# Side-chain substitutions in a minibinder against a Nocardia DUF1877 family protein

The chosen site on this Nocardia DUF1877 family protein posed a problem of mixed chemistry: aromatic rings and prolines lay among charged side chains and exposed backbone. A 69-residue minibinder had to cover the nonpolar surface while accommodating the polar groups. All structures and outcomes came from computational prediction, and none was measured experimentally.

Target sequence: MGAVMSFSRVSTAELEMAMRHKDIAEEFLAGYEPSADDPSGYLDKAWGGLNYLLEAAGTGVDLFFTPTPLPIGEYNGWTAQEVARTAEILSKTPFSKLAEHYNGVRMVEAQVYPNLWGDTRNDGLGYLREYYTKLVAVFQHAAEHDAGLLQHFG

Starting binder: MFFFFLNFLSEEEKQEILEAAKADPDYVERLTEEILSASGYEPDGSEEYSARYQYTKGQIRRILKAAEK

In silico complex, binder last:
Amino acid sequence: MGAVMSFSRVSTAELEMAMRHKDIAEEFLAGYEPSADDPSGYLDKAWGGLNYLLEAAGTGVDLFFTPTPLPIGEYNGWTAQEVARTAEILSKTPFSKLAEHYNGVRMVEAQVYPNLWGDTRNDGLGYLREYYTKLVAVFQHAAEHDAGLLQHFG
Amino acid sequence: MFFFFLNFLSEEEKQEILEAAKADPDYVERLTEEILSASGYEPDGSEEYSARYQYTKGQIRRILKAAEK
Repeated sequence: MGAVMSFSRVSTAELEMAMRHKDIAEEFLAGYEPSADDPSGYLDKAWGGLNYLLEAAGTGVDLFFTPTPLPIGEYNGWTAQEVARTAEILSKTPFSKLAEHYNGVRMVEAQVYPNLWGDTRNDGLGYLREYYTKLVAVFQHAAEHDAGLLQHFG
Repeated sequence: MFFFFLNFLSEEEKQEILEAAKADPDYVERLTEEILSASGYEPDGSEEYSARYQYTKGQIRRILKAAEK
């Protein structure tokens, strides 16, 4: 099994409530369903590879950023301001700029999860391209709504 | 879960970790392993351990970067 990362749009009010107390966060998460119209922010196992490329390209975007933890599990909140700033950067970063930094050997040496980058039978670059599209879409959609994002790792 | 530990560090605790990391180039890796072990994850070659190691180490590095500012 492994670990995956996802982002889901949340209003600023919802995020503030979820951050206050464990029981409030539990109730919110138990009833929370993202709108079917929202783009999928599910990154599968791509988060490590995407973060590696975003760092190598000098973007300043950091998926390991932990601005506001929720008092439940491995959930973190991204404020509307943080979402808007990140969405602006992503809008200026086509995947082709990230792809310039893809190097399967170097990514294995840097211990980038998952350990698939050194095997040329894997289309690691195409995998990252697919999920980068989803990352950009979820951040842009949340920014358009002046909303935050709920980040889950697990 | 142990990941709550990193999320609730005081500013003083963050500075202590920063000074320790400056004094010892292996400190971040050791802290990562200690945090994972306290959460019940041991270095066993599993995919899950590899994922949690990278994520935890990344969080530590972000904390240290913020503490320098």

The starting binder engaged the target mainly through its third helix. Binder Y55 lay against target M5, W47, F64 and F153 and hydrogen-bonded to target N76. Binder E47, R52 and R62 formed salt bridges with target K45, E74 and D62, respectively. In a binder loop, F4 met target P71, I72 and G73, and N7 met target P69. Every substitution below was made in the binder, starting from the best design so far.

## 1. F8->Y and A51->P

Binder F8 grazed target P69, and A51 rested against target W47 and Y113. The candidate ranked worse than the start and could not be placed reliably. Proline may have disrupted the third helix, although its effect was not separated from the tyrosine's.

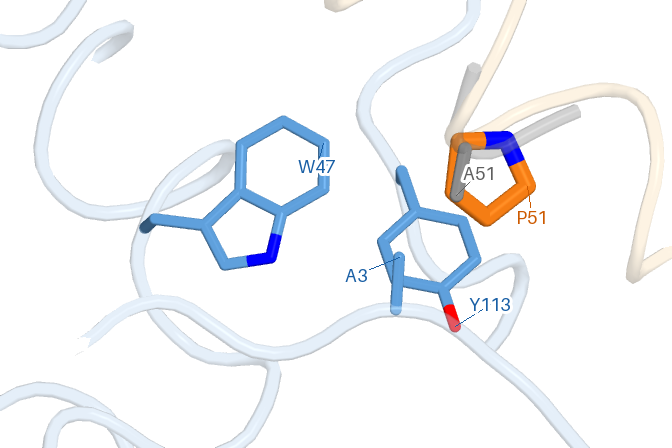
A51->P overlaid on the earlier pose near target A3, W47 and Y113 (old side chain gray, new orange, target blue). The close-ups each come from a single predicted structure, whose polar contacts are dashed; the text counts only contacts that most of the models share.

## 2. S50->E

Binder S50 made only marginal contact with target Y113. With glutamate, predicted affinity rose, and the substitution was kept. E50 itself only brushed target Y113 and N115, but binder A51 now reached target A3, I63 met target F65, and Q59 hydrogen-bonded to the backbone of target F64. Binder Q54 lost its contacts with target F64, V112 and the Y113 backbone. The benefit may have come from a resettling of the helix.

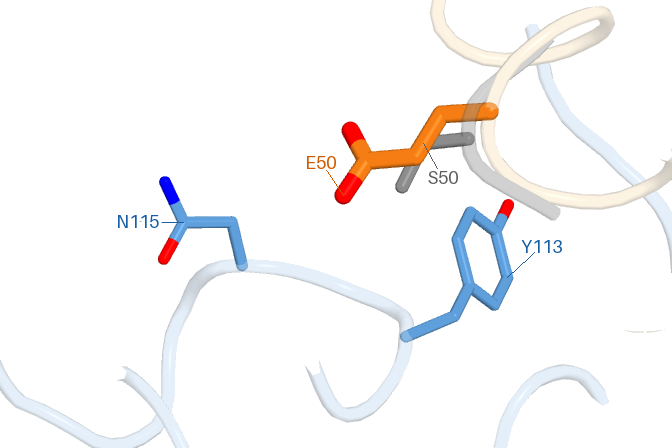
S50->E beside target Y113 and N115.

## 3. F2->S, E47->M and E48->T

Binder F2 had no persistent partner, and E48 skimmed target M1 and G2. Binder E47 touched those same residues, paired with target K45 and hydrogen-bonded to target Y113. Computed binding went down sharply, leaving no dependable pose. Methionine could not reproduce either polar interaction, a plausible cause among the three changes.

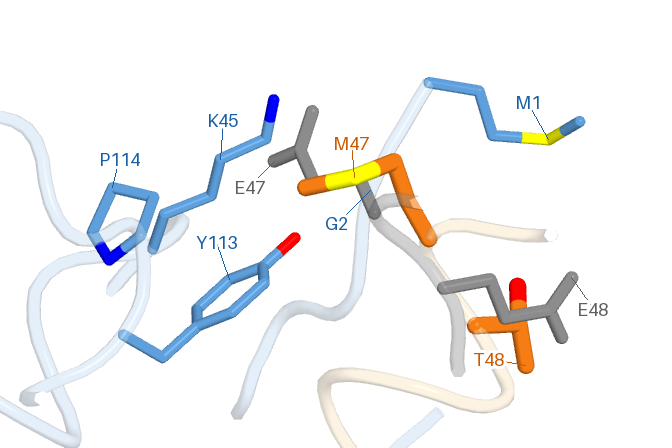
E47->M and E48->T near target M1, G2, K45 and Y113.

## 4. E47->W and I63->W

Binder E47 held target K45 and Y113, while I63 leaned on target F65. This candidate was expected to be a much weaker binder. The tryptophan at 47 retained only a backbone hydrogen bond to target Y113, and the one at 63 scarcely reached target F65. The binder's N-terminal residues found new contacts, including F3 with target F65 and P69, but these apparently could not compensate.

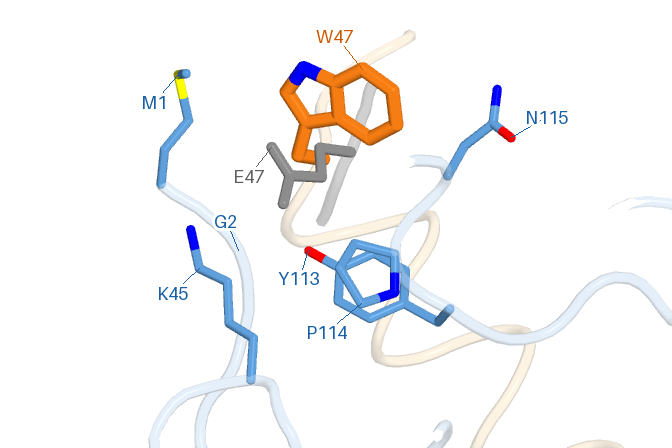
E47->W near target K45, Y113 and P114.

## 5. F2->D, A51->F and R62->A

Binder F2 lacked a steady contact, A51 fitted against target A3, W47 and Y113, and R62 lay on target F65 while pairing with target D62. The combination was predicted to be severely damaging, and its placement was uncertain. A phenyl ring may have overfilled the space at 51, while alanine at 62 removed both charge and reach.

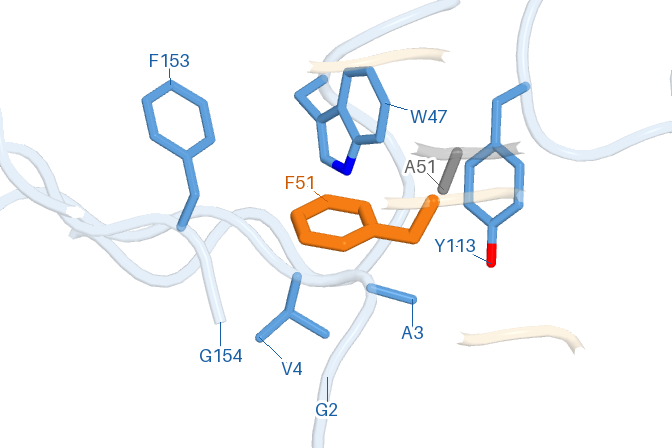
A51->F among target A3, W47, Y113 and F153.

## 6. A51->S and R62->Y

Binder A51 again faced target A3, W47 and Y113, and R62 engaged target D62 and F65. The candidate ranked better and became the best design so far. S51 kept the alanine's neighbors, added target G2 and hydrogen-bonded to the backbone of target A3. Y62 stayed against target D62 and F65 without the salt bridge. Elsewhere, binder E47 left target M1 and G2, and R52 eased off target F153. A small hydroxyl beside exposed backbone and a ring beside phenylalanine were both plausible contributors.

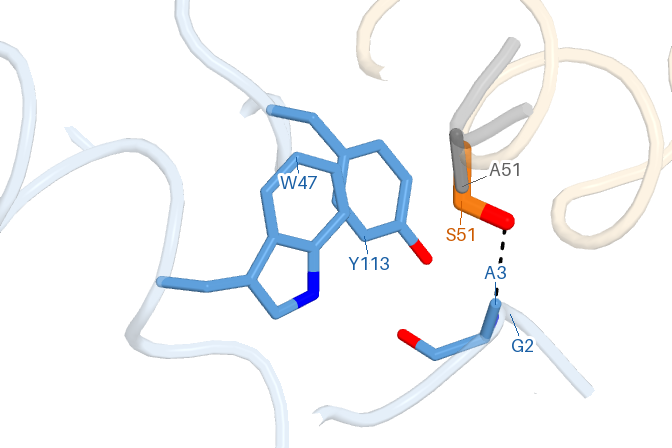
A51->S with target G2, A3, W47 and Y113.

## 7. N7->A and E47->W

Binder N7 rested on target P69, and E47 still bonded to target K45 and Y113. Predicted affinity fell steeply, and no trustworthy complex emerged. Losing the carboxylate at 47 was again a likely reason, though shortening residue 7 may have added to the cost.

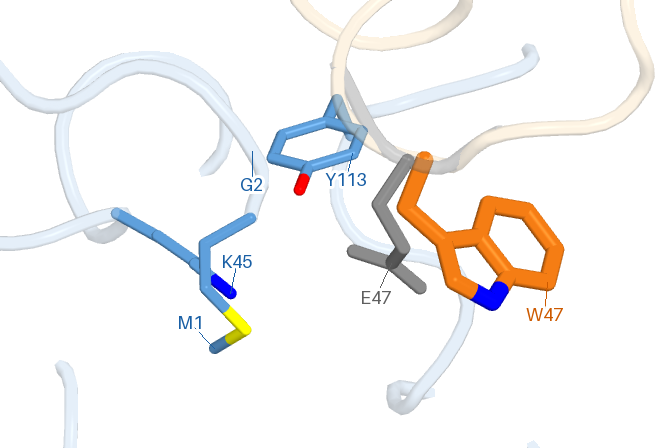
E47->W overlaid on the earlier pose near target G2, K45 and Y113.

## 8. N7->Y, K57->W and K65->L

Binder N7 contacted target P69, K57 lightly touched target Q111, and K65 formed a salt bridge with target E55. The candidate ranked far worse, with its position on the target unresolved. Leucine could not maintain the ion pair, and the two new rings may have been hard to accommodate.

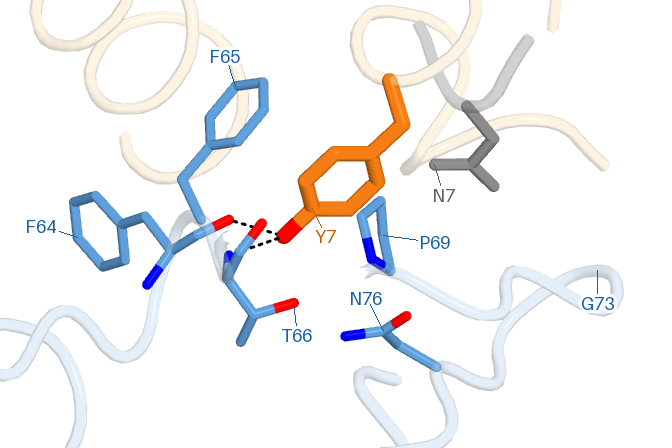
N7->Y near target F65, P69, G73 and N76.

## 9. E50->Q, Q59->S and Y62->L

Binder E50 now lay against target Y113, Q59 skirted target F64 and T66, and Y62 covered target D62 and F65. Together, the substitutions were predicted to be strongly damaging, and the model found no convincing arrangement. Loss of a charge, a long amide or an aromatic face could each have mattered.

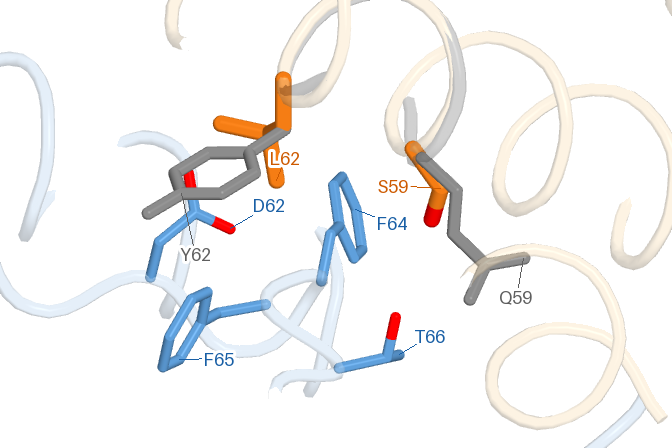
Y62->L and Q59->S overlaid on the earlier pose near target D62, F64, F65 and T66.

## 10. E48->R and S51->G

Binder E48 was at the fringe of target M1 and G2, whereas S51 nestled among target G2, A3, W47 and Y113, bonding to the A3 backbone. Computed binding went down. R48 made a backbone-to-backbone hydrogen bond with target M1, and binder E47 and R52 regained target G2 and F153, respectively. G51, however, only grazed its neighbors. Glycine probably left the space underfilled and the helix more flexible.

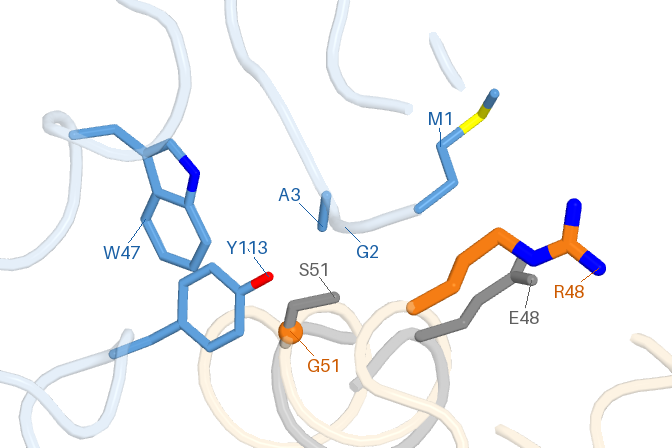
S51->G and E48->R near target M1, G2, A3, W47 and Y113.

## 11. E47->W and Q54->T

Binder E47 made polar bonds to target K45 and Y113, and Q54 lay along target Q111 and Y113. A far weaker binder was predicted. The tryptophan spread over target Y113, P114 and L116, while T54 met target W47 and Y113. Binder F8 also reached target P71, and Y55 regained its hydrogen bond to target N76. The added contacts seemed a poor exchange for the glutamate's polar bonds.

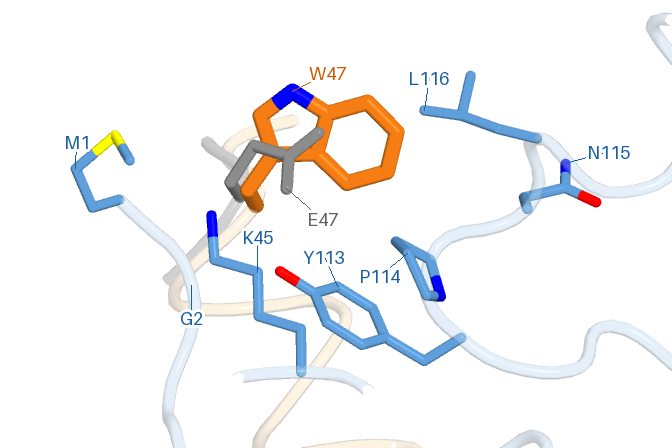
E47->W with target K45, Y113, P114 and L116.

## 12. E47->R

Here the binder glutamate that engaged target K45 and Y113 was changed alone. Predicted affinity dropped sharply, and the pose became unreliable. Arginine would bring positive charge toward the target lysine and could not accept a hydrogen bond through its side chain. Together with the methionine and tryptophan candidates, this suggested a preference for the carboxylate itself.

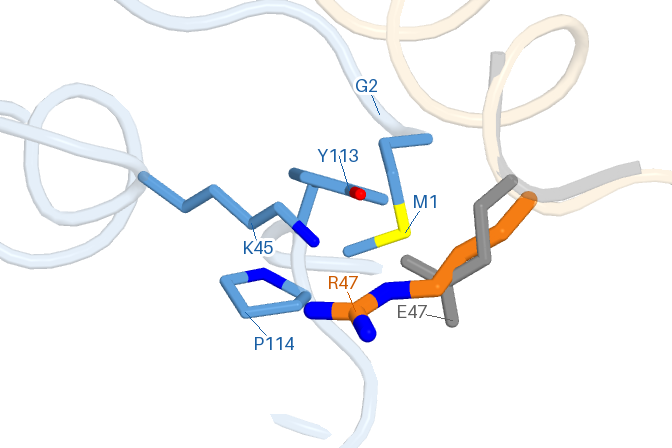
E47->R overlaid on the earlier pose near target K45, Y113 and P114.

## 13. R52->K, Q54->H and K57->M

Binder R52 paired with target E74, Q54 adjoined target Q111 and Y113, and K57 brushed target Q111. The candidate ranked worse. H54 stayed on target Y113 and hydrogen-bonded to the backbone of target Q111, while M57 had no lasting contact. K52 lost the salt bridge and only skimmed target F153, perhaps because lysine has less reach than arginine.

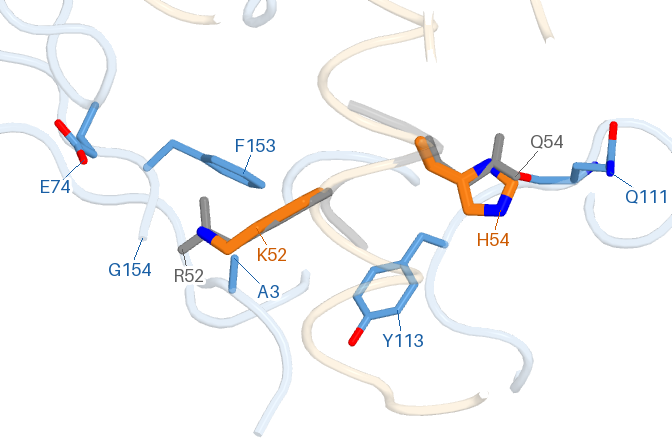
Q54->H and R52->K near target E74, Q111, Y113 and F153.

## 14. N7->R, Y55->F and A66->E

Binder N7 touched target P69, Y55 sat among target M5, W47, F64 and F153, and A66 had no regular partner. The set was predicted to be advantageous, and all three substitutions were carried forward. R7 stretched across target F65, P69 and P71 and hydrogen-bonded to the backbone of target G73 and Y75. F55 kept the tyrosine's nonpolar neighbors, and E66 remained unengaged. The arginine's new bonds offered the most visible explanation, but it was never tested alone.

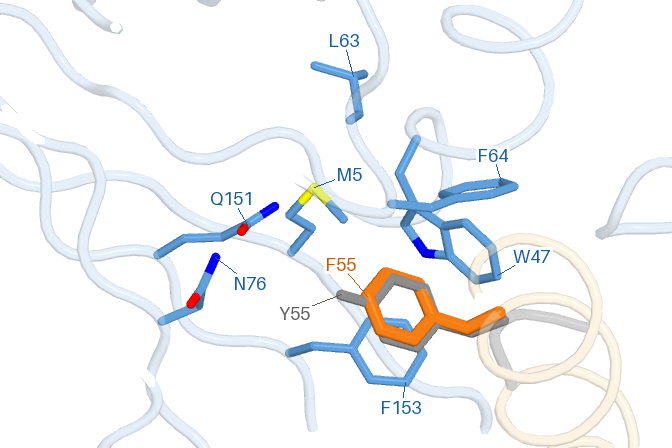
Y55->F among target M5, W47, F64 and F153.

## 15. R52->K

In the updated design, binder R52 had only glancing contact with target E74, F153 and G154. With lysine as the sole change, computed binding went down steeply, and no well-defined complex was obtained. The arginine's sparse contacts did not explain so large a loss.

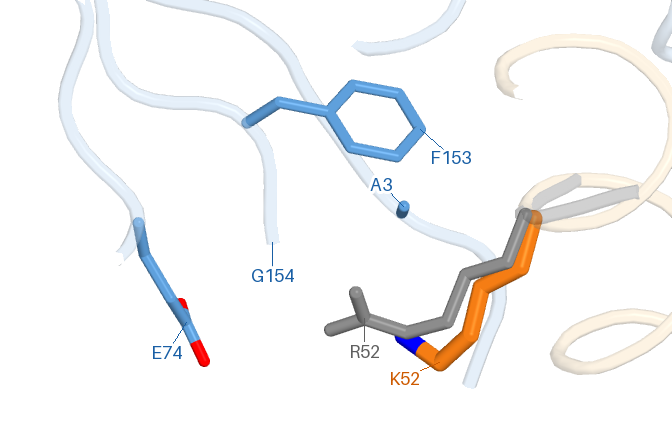
R52->K overlaid on the earlier pose near target E74, F153 and G154.

## 16. L6->M and F55->M

Binder L6 just reached target F65, while F55 occupied the patch formed by target M5, W47, F64 and F153. The candidate was expected to be a much weaker binder and had no secure placement. Flexible methionine may have fitted this aromatic patch less well than a flat ring, although L6->M could also have contributed.

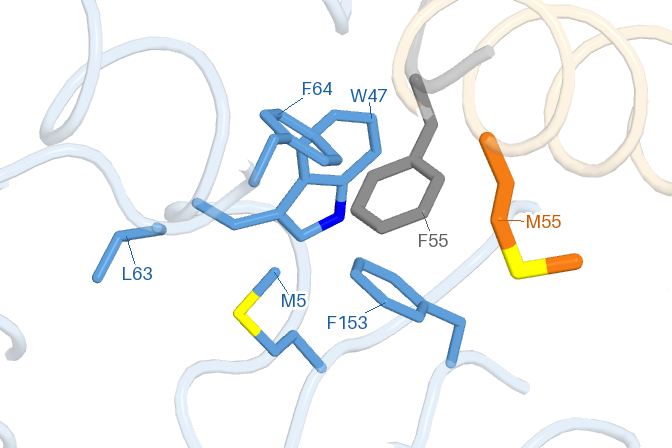
F55->M among target M5, W47, F64 and F153.

## 17. R52->L and Q54->N

Binder R52 lay loosely by target E74, F153 and G154, and Q54 rested on target Q111 and Y113. This pair ranked far worse and left the binding mode in doubt. Leucine lacked the arginine's guanidinium group, and asparagine may have been too short to preserve the glutamine's contacts.

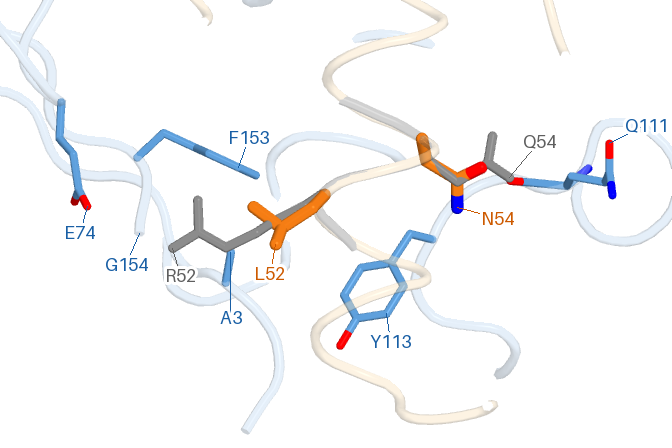
Q54->N and R52->L overlaid on the earlier pose near target E74, Q111, Y113 and F153.

## 18. L6->V, S51->T and K65->H

Binder L6 grazed target F65, S51 bonded to the backbone of target A3 beside target W47 and Y113, and K65 paired with target E55. Predicted affinity fell greatly, without a credible pose. Threonine's extra methyl may have crowded position 51, and mostly neutral histidine would replace lysine poorly in an ion pair.

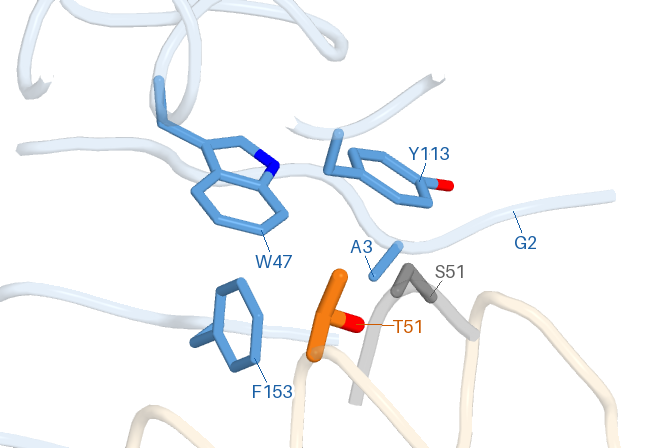
S51->T with target G2, A3, W47 and Y113.

## What the predictions favored

Candidate 14 was the best design overall, combining N7->R, S50->E, A51->S, Y55->F, R62->Y and A66->E. It ranked far better than the start, and its interface was predicted with confidence.

Final binder: MFFFFLRFLSEEEKQEILEAAKADPDYVERLTEEILSASGYEPDGSEEYESRYQFTKGQIRYILKEAEK

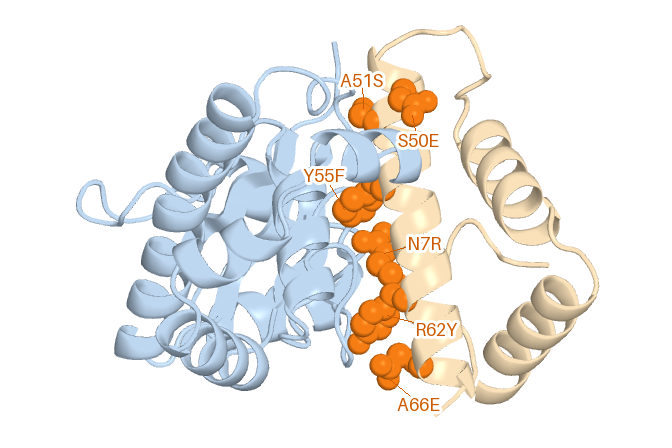
The final complex, with the target pale blue, the binder pale orange and side chains differing from the start as orange spheres.

The predictions favored an aromatic core on the third helix, flanked by specific polar groups. Binder position 55 suited a ring against target M5, W47, F64 and F153. Position 51 suited a small residue, with serine able to bond to the backbone of target A3. Around target Y113, the preferred binder residues were glutamate at 47 and 50 and glutamine at 54. Binder Q59, Y62 and I63 covered target F65, Q59 also bonded to the target F64 backbone, and K65 paired with target E55. In the binder loop, arginine at 7 reached the backbone of target G73 and Y75.

Single substitutions most firmly supported glutamate at 47 and 50 and arginine at 52, despite the arginine's light contacts. The other preferences were inferred from combined changes. The predictions argued against hydrophobic or positive residues at 47, lysine or leucine at 52, proline, glycine, threonine or phenylalanine at 51, methionine at 55, and replacing the lysine at 65.